# Minibinder variants against an Aeromonadales thioredoxin

The target was the thiol reductase thioredoxin from Aeromonadales.

Target sequence: MLSVTGQSQLDILLAGHPAVLVLYGGRHCGVCQAFKPRLQQLLAGQFPQVLACYADCQADSASLCAQQGVMALPVVQLWFEGKRFAEFFRVFSLSDIQQALERPYAFLFNKQ

Starting binder sequence: DSAIRRIVREGIDIADPETVLNMIKMYIRLYRRETDPDSRAYLRADIIALIKYRIEMLKRMAQ

Computed backbone of the complex, before any changes:
């Protein structure tokens, strides 16, 4: 996953990539650390054209997380064409993320 | 029952009405490109469900 530490950096990535996923986690968040590699595997296997980003809210990305209103960890955001499409927090699974990605991803990358 | 309608019904934690509006806009674009009648009906149901969901969000925020 690409490390994202600032809002300006995120804005540049959103402008340059049709599909961006941001995982907000923390170095002291065990659930986040367990979730991160599983999310990477899902994206690499099924959604390779999604730019996968990681923000460590308990380290270098604390300001970004605050600006994005991240109140608890983990959070996953889906961004399509520079607009926030979904935000997962509190209770969610890899299956929820996979299902939310399927149609928009096909639309953006499998144009026929 | 579609995956997106299930996520919305089960209380996917969408942060705000603007995020839901972006979902609606994307699904309208999917609908406009779809030519199969059954797929169009399926997408139309998803769009209606998202619109109703957003209206309920706005009502709760107005209290």
């Amino acid at each position: 996953m690409l490390s994202v530490t600032g809002q300006s950096q995120l804005d540049i990535l959103l402008a340059g990539h049709p599909a961006v996923l941001v995982l907000y986690g923390g170095r002291h968040c065990g659930v986040c650390q367990a979730f991160k590699p599983r999310l990477q595997q899902l994206l690499a296997g099924q959604f390779p054209q999604v730019l996968a980003c990681y923000a460590d809210c308990q380290a270098d990305s604390a300001s970004l997380c605050a600006q994005q209103g991240v109140m608890a960890l983990p959070v996953v955001q889906l961004w399509f064409e520079g607009k926030r499409f979904a935000e997962f927090f509190r209770v969610f699974s890899l299956s929820d993320i996979q299902q939310a990605l399927e149609r928009p991803y096909a639309f953006l990358f499998n144009k026929q | 029952d579609s995956a997106i309608r299930r996520i919305v019904r089960e209380g996917i934690d969408i942060a705000d009405p603007e995020t839901v509006l972006n979902m609606i806009k994307m699904y309208i674009r999917l609908y406009r490109r779809e030519t199969d009648p059954d797929s169009r009906a399926y997408l139309r149901a998803d769009i209606i469900a998202l619109i109703k969901y957003r209206i309920e969000m706005l009502k709760r925020m107005a209290q």

Every structure and binding outcome described here was computed rather than measured.

## The binder loop and the start of helix 2

The first candidate carried D13G. Binder Asp13 had rested against target Phe89 and Arg90, forming a salt bridge with the arginine. Predicted binding improved after the replacement. Gly13 gave up those contacts and made a backbone-to-backbone hydrogen bond with target Glu87, probably because glycine's flexibility let the loop settle against the target strand. This candidate became the parent.

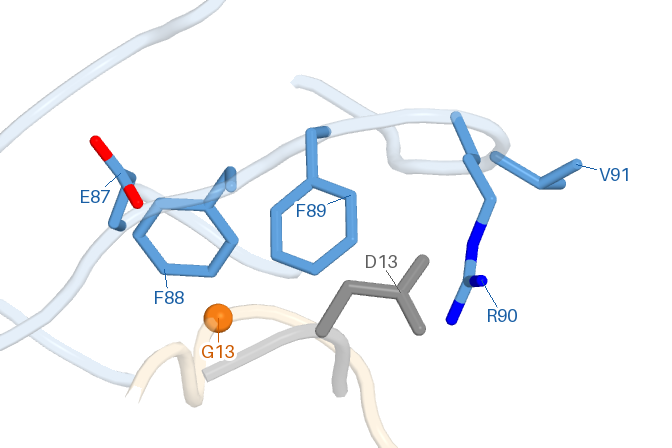
D13G, with the old side chain in gray, the new residue in orange, and target Glu87, Phe89, Arg90 and their neighbors in blue. Here and below, any dashes link polar atoms that lie close in one sampled model; a bond that most other predictions lack is treated as absent in the text.

I14R+T19K changed binder Ile14, which grazed target Glu87 and Phe89, and Thr19, which hydrogen-bonded to target Arg84 and lay against Phe85. The pair made a far worse binder in the prediction, with no reliable placement on the target, and was dropped. Lysine may have traded a hydrogen bond for repulsion from Arg84, though neither replacement was tested alone.

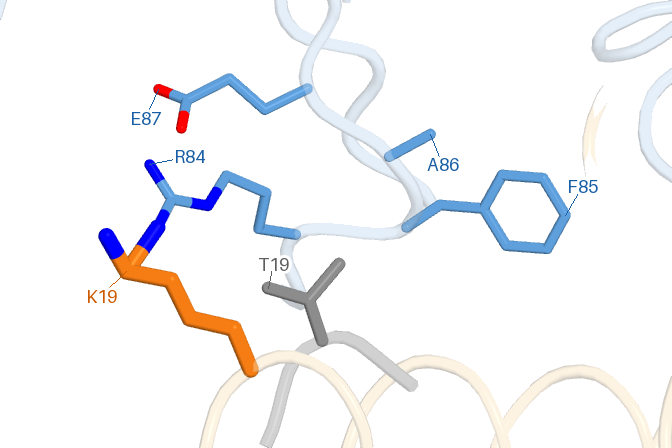
T19K beside target Arg84, Phe85, Ala86 and Glu87.

## Facing the target's helical surface

D46Y replaced an aspartate in binder helix 3 that had no consistent target contact. Relative to the parent, it sharply lowered predicted affinity and was set aside. The complex could not be modelled with confidence, and the parent's contacts did not explain the loss.

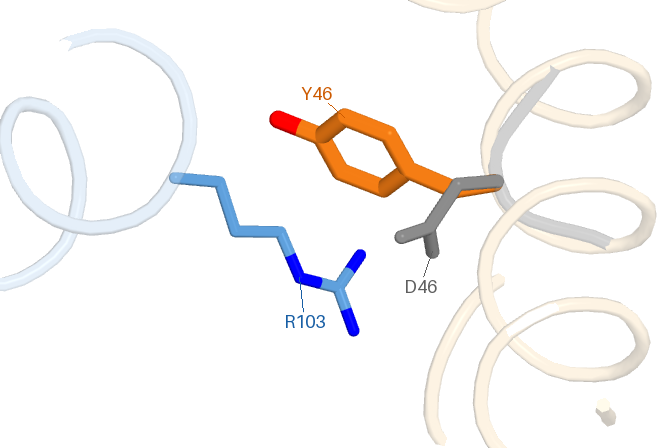
D46Y laid onto the parent's pose, near target Arg103.

A3H+Y27M altered binder Ala3 in helix 1, which touched target Gln99, and Tyr27 in helix 2, which leaned on target Phe85. Modelled binding was greatly reduced, and the parent was kept. No dependable pose emerged. Histidine may have crowded Gln99, or methionine may have been a poor substitute for an aromatic ring against Phe85, but the two effects could not be separated.

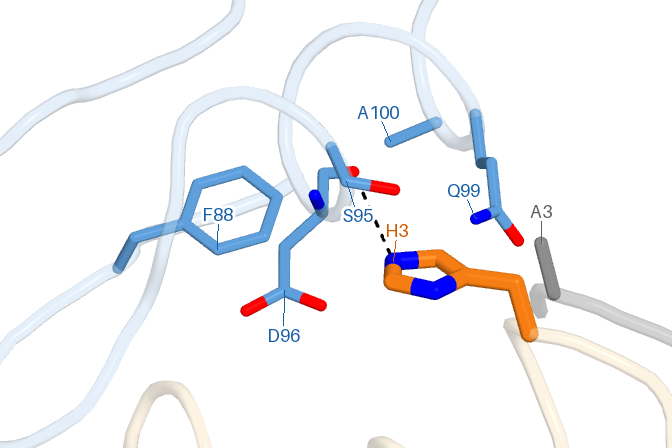
A3H among target Phe88, Asp96, Gln99 and Ala100.

R33K replaced a binder arginine in helix 2 that lay against target Phe107 and hydrogen-bonded to its backbone. The result was essentially no change in predicted binding, so Arg33 stayed. Lys33 kept the packing without the hydrogen bond, suggesting that the bond contributed little.

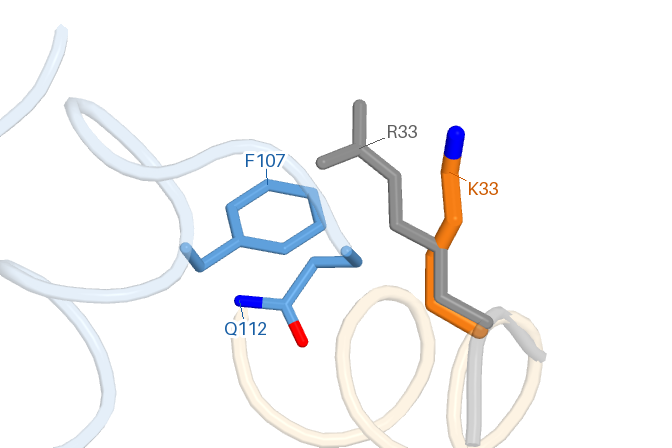
R33K with target Phe107 and Gln112.

D46K put a positive charge in place of binder Asp46, which lacked a steady partner on the target. Against the parent, it cut expected affinity severely and was not kept. The binder's placement was again uncertain. Both tyrosine and lysine removed a negative charge in the vicinity of target Arg103, so electrostatic attraction may have mattered even without a persistent contact.

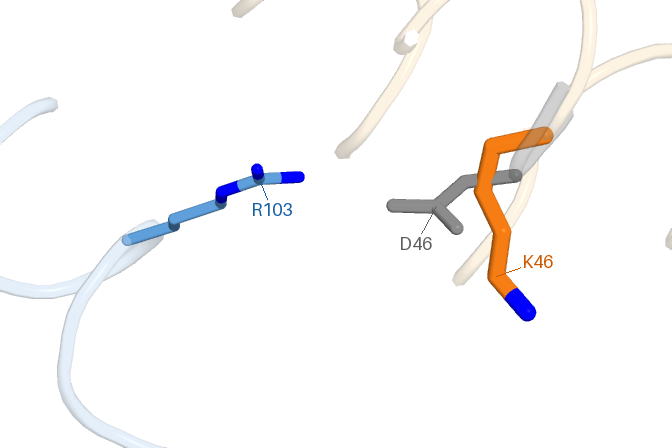
D46K superimposed on the parent's pose, with target Arg103.

Y42D exchanged a tyrosine in binder helix 3 that only brushed target Arg103. Computed binding improved, and the candidate became the parent. Asp42 also made only marginal contact with Arg103, so packing did not account for the gain. A carboxylate can attract an arginine at a distance, which offered a plausible reason.

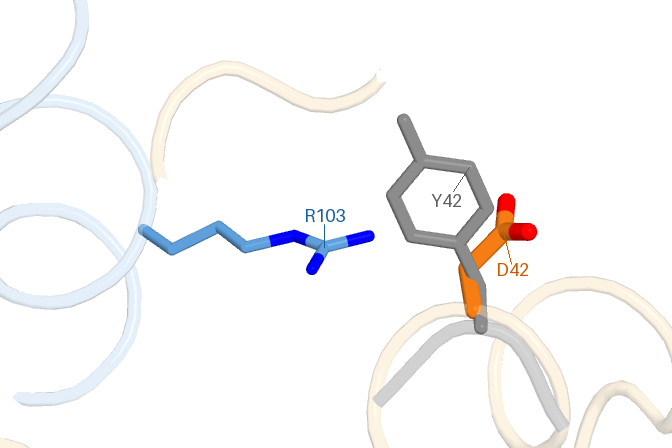
Y42D near target Arg103.

I7F enlarged binder Ile7 in helix 1, which scarcely reached target Asp96 and Ala100. It gave a far better predicted binder and was carried forward. Phe7 packed against both residues, its ring apparently filling space along the target helix that isoleucine had left open.

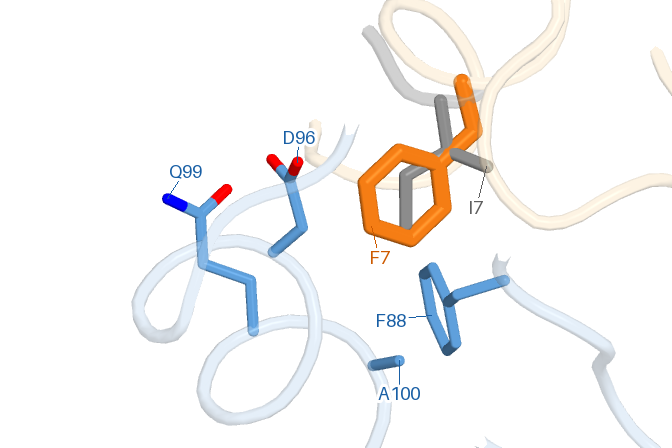
I7F with target Phe88, Asp96, Gln99 and Ala100.

A3T+R33Y changed binder Ala3, against target Gln99, and Arg33, which held target Phe107 through packing and a backbone hydrogen bond. Predicted affinity stayed near the parent's level, and neither replacement was kept. Thr3 added a hydrogen bond to Gln99, while Tyr33 retained only the packing. Elsewhere, binder Phe7 reached target Phe88, but binder Asp16 approached the like-charged target Glu87. Binder Met26 lost contact with Phe107, and binder Asp42 lost a salt bridge that it had by then formed with target Arg103. Gains and losses may have cancelled.

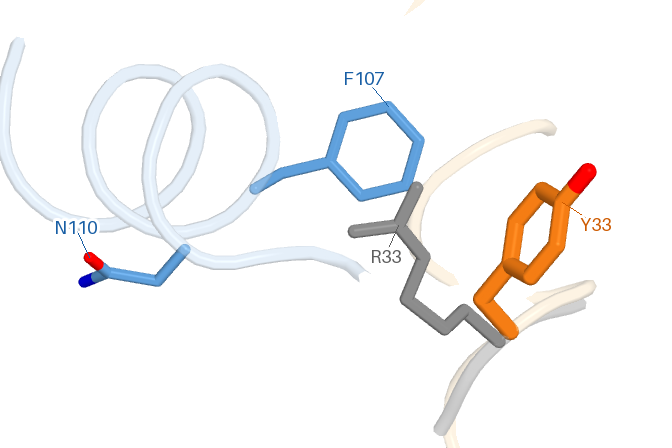
R33Y beside target Phe107 and Asn110.

L30M replaced a leucine in binder helix 2 that sat against target Arg103 and Phe107. Modelled binding was about unchanged, and Leu30 remained. Met30 kept both contacts and added target Pro104, while binder Met26 shifted from target Phe107 to Leu108. Either hydrophobic side chain seemed to cover this patch adequately.

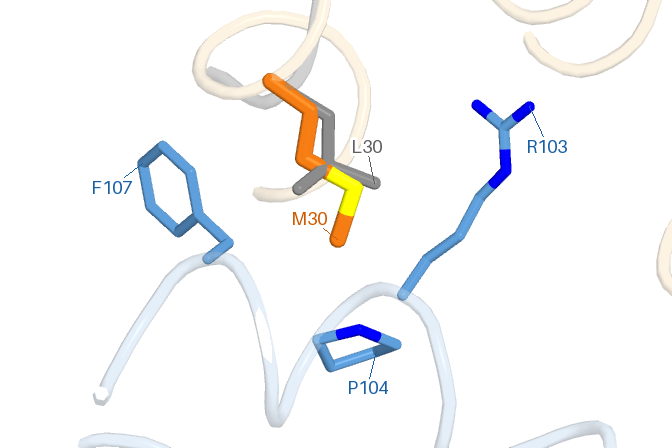
L30M with target Arg103, Pro104 and Phe107.

## Along the target strand

I14L+A15S changed two binder loop residues: Ile14, in faint contact with target Glu87 and Phe89, and Ala15, resting on Glu87. With the parent as baseline, the pair raised predicted affinity, and both were carried forward. Leu14 only skimmed Glu87, whereas Ser15 packed against it and added a hydrogen bond. Binder Thr19 also gained packing against target Arg84, while binder Met23 lost contact with target Ala86. A hydroxyl paired with the carboxylate was a plausible source of the gain, but no candidate isolated it.

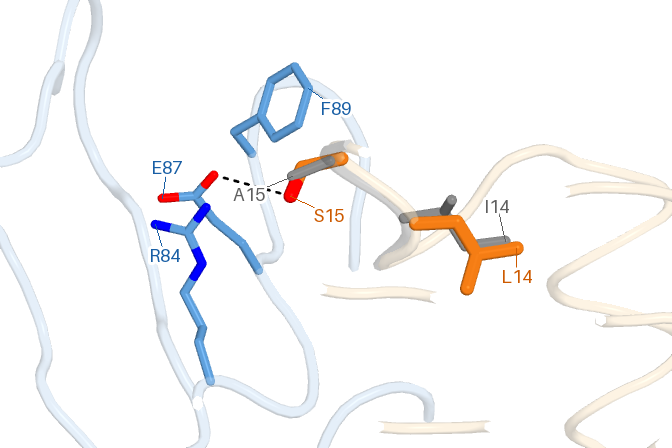
I14L+A15S near target Arg84, Glu87 and Phe89.

N22V replaced an asparagine in binder helix 2 that touched target Lys83 and hydrogen-bonded to the backbone of Arg84. The prediction was a far worse binder, and the parent stood. Val22 contacted target Lys83 and Phe85, but its side chain could not make the hydrogen bond. Binder Ser15 also lost its hold on target Glu87, and binder Asp16 no longer sat near that glutamate. The asparagine's amide had probably helped align the binder along the strand.

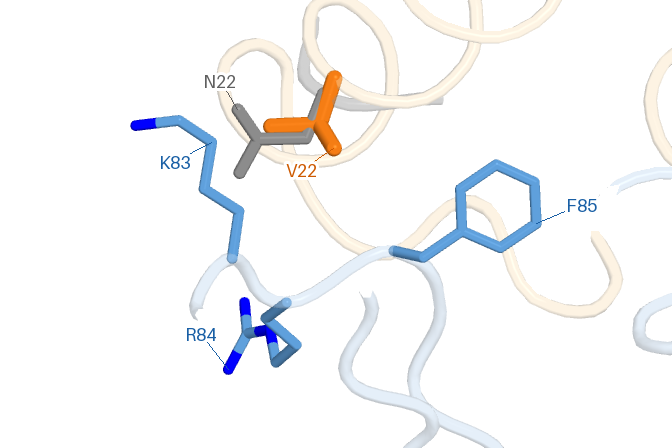
N22V against target Lys83, Arg84 and Phe85.

## Helix 2 and the target's aromatic patch

M26L replaced binder Met26, which nestled among target Phe80, Phe85, Pro104 and Phe107. It held computed affinity at about the baseline and was not adopted. Leu26 touched the same residues, suggesting that hydrophobic bulk mattered more here than exact shape.

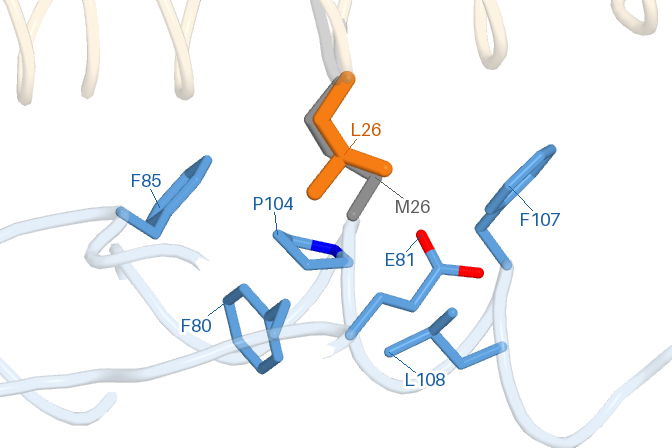
M26L among target Phe80, Phe85, Pro104 and Phe107.

R33Y, this time alone, replaced the binder arginine that packed against target Phe107 and bonded to its backbone. Predicted binding was effectively unchanged, and the parent was retained. Tyr33 preserved the packing without the hydrogen bond, and binder Met26 slipped off Phe107. As with lysine, covering the target ring appeared sufficient.

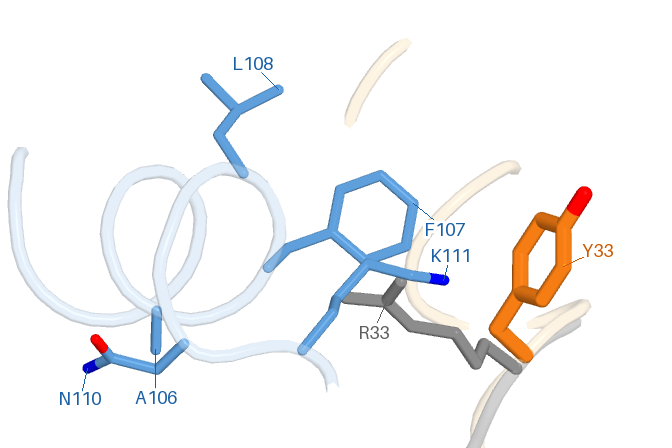
R33Y with target Ala106, Phe107, Leu108 and Lys111.

M23L+L30R changed binder Met23, on target Phe85, and binder Leu30, on target Arg103 and Phe107. Together they made a much poorer binder in the model and were dropped. The binder took a different pose, with Leu23 against target Phe85, Arg103 and Pro104, and Arg30 touching Phe107 and hydrogen-bonding to its backbone. A positive charge beside Arg103 may have disfavored the earlier arrangement, although Leu23 could also have driven the shift.

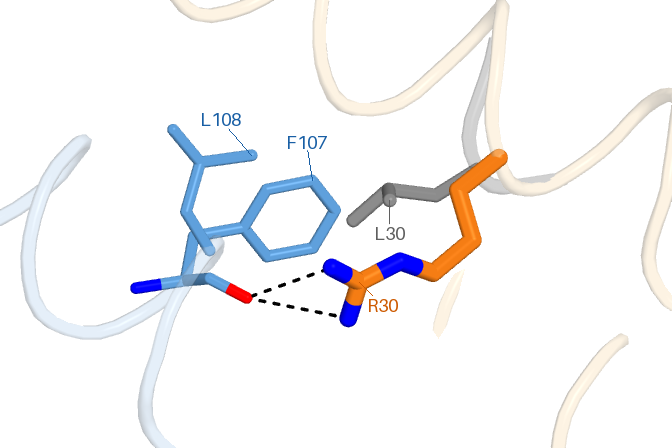
L30R with target Phe107 and Leu108, the parent binder laid onto the new pose.

M23D put a short acidic side chain where binder Met23 had met target Phe85. Compared with the parent, it lowered expected affinity steeply and was discarded. No trustworthy pose was obtained. The likely cost was losing nonpolar contact while burying a charge against an aromatic ring.

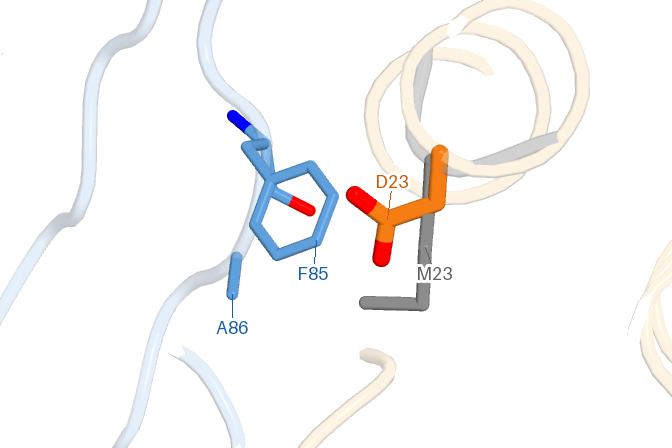
M23D overlaid on the parent's pose, with target Phe85 and Ala86.

## The interface as a whole

The best candidate carried I7F+D13G+I14L+A15S+Y42D. Its predicted binding ranked far above that of the starting design, and its interface was modelled with confidence.

Final binder sequence: DSAIRRFVREGIGLSDPETVLNMIKMYIRLYRRETDPDSRADLRADIIALIKYRIEMLKRMAQ

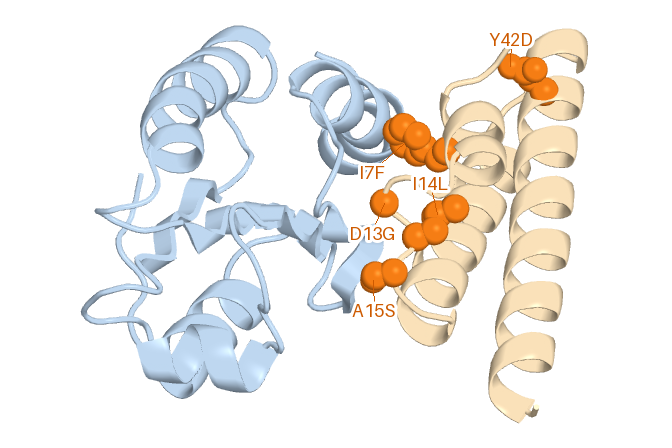
The final complex, with the target in pale blue, the binder in pale orange and side chains that differ from the start as orange spheres.

Along the target strand from Lys83 to Glu87, the predictions favored hydrogen-bonding partners: binder Gly13 for backbone pairing, small hydroxyl side chains at 15 and 19, and an amide at 22. The evidence for Ser15 and Thr19 came from contacts and paired replacements only.

Over target Phe85 and Phe107, they favored hydrophobic or aromatic side chains at binder positions 23, 26, 27 and 30. Methionine and leucine served about equally at 26 and 30, and position 33 accepted arginine, lysine or tyrosine. Against the target helix, they favored an aromatic ring at binder position 7 and acidic residues at 42 and 46, both of which formed salt bridges with target Arg103 in the final model.

The changes to avoid, according to the predictions, were an acid at binder position 23, valine in place of Asn22, and loss of Asp46. Pairs that put positive charge at binder positions 14 and 19 or at 30, or that combined histidine at 3 with loss of the Tyr27 ring, were also strongly disfavored.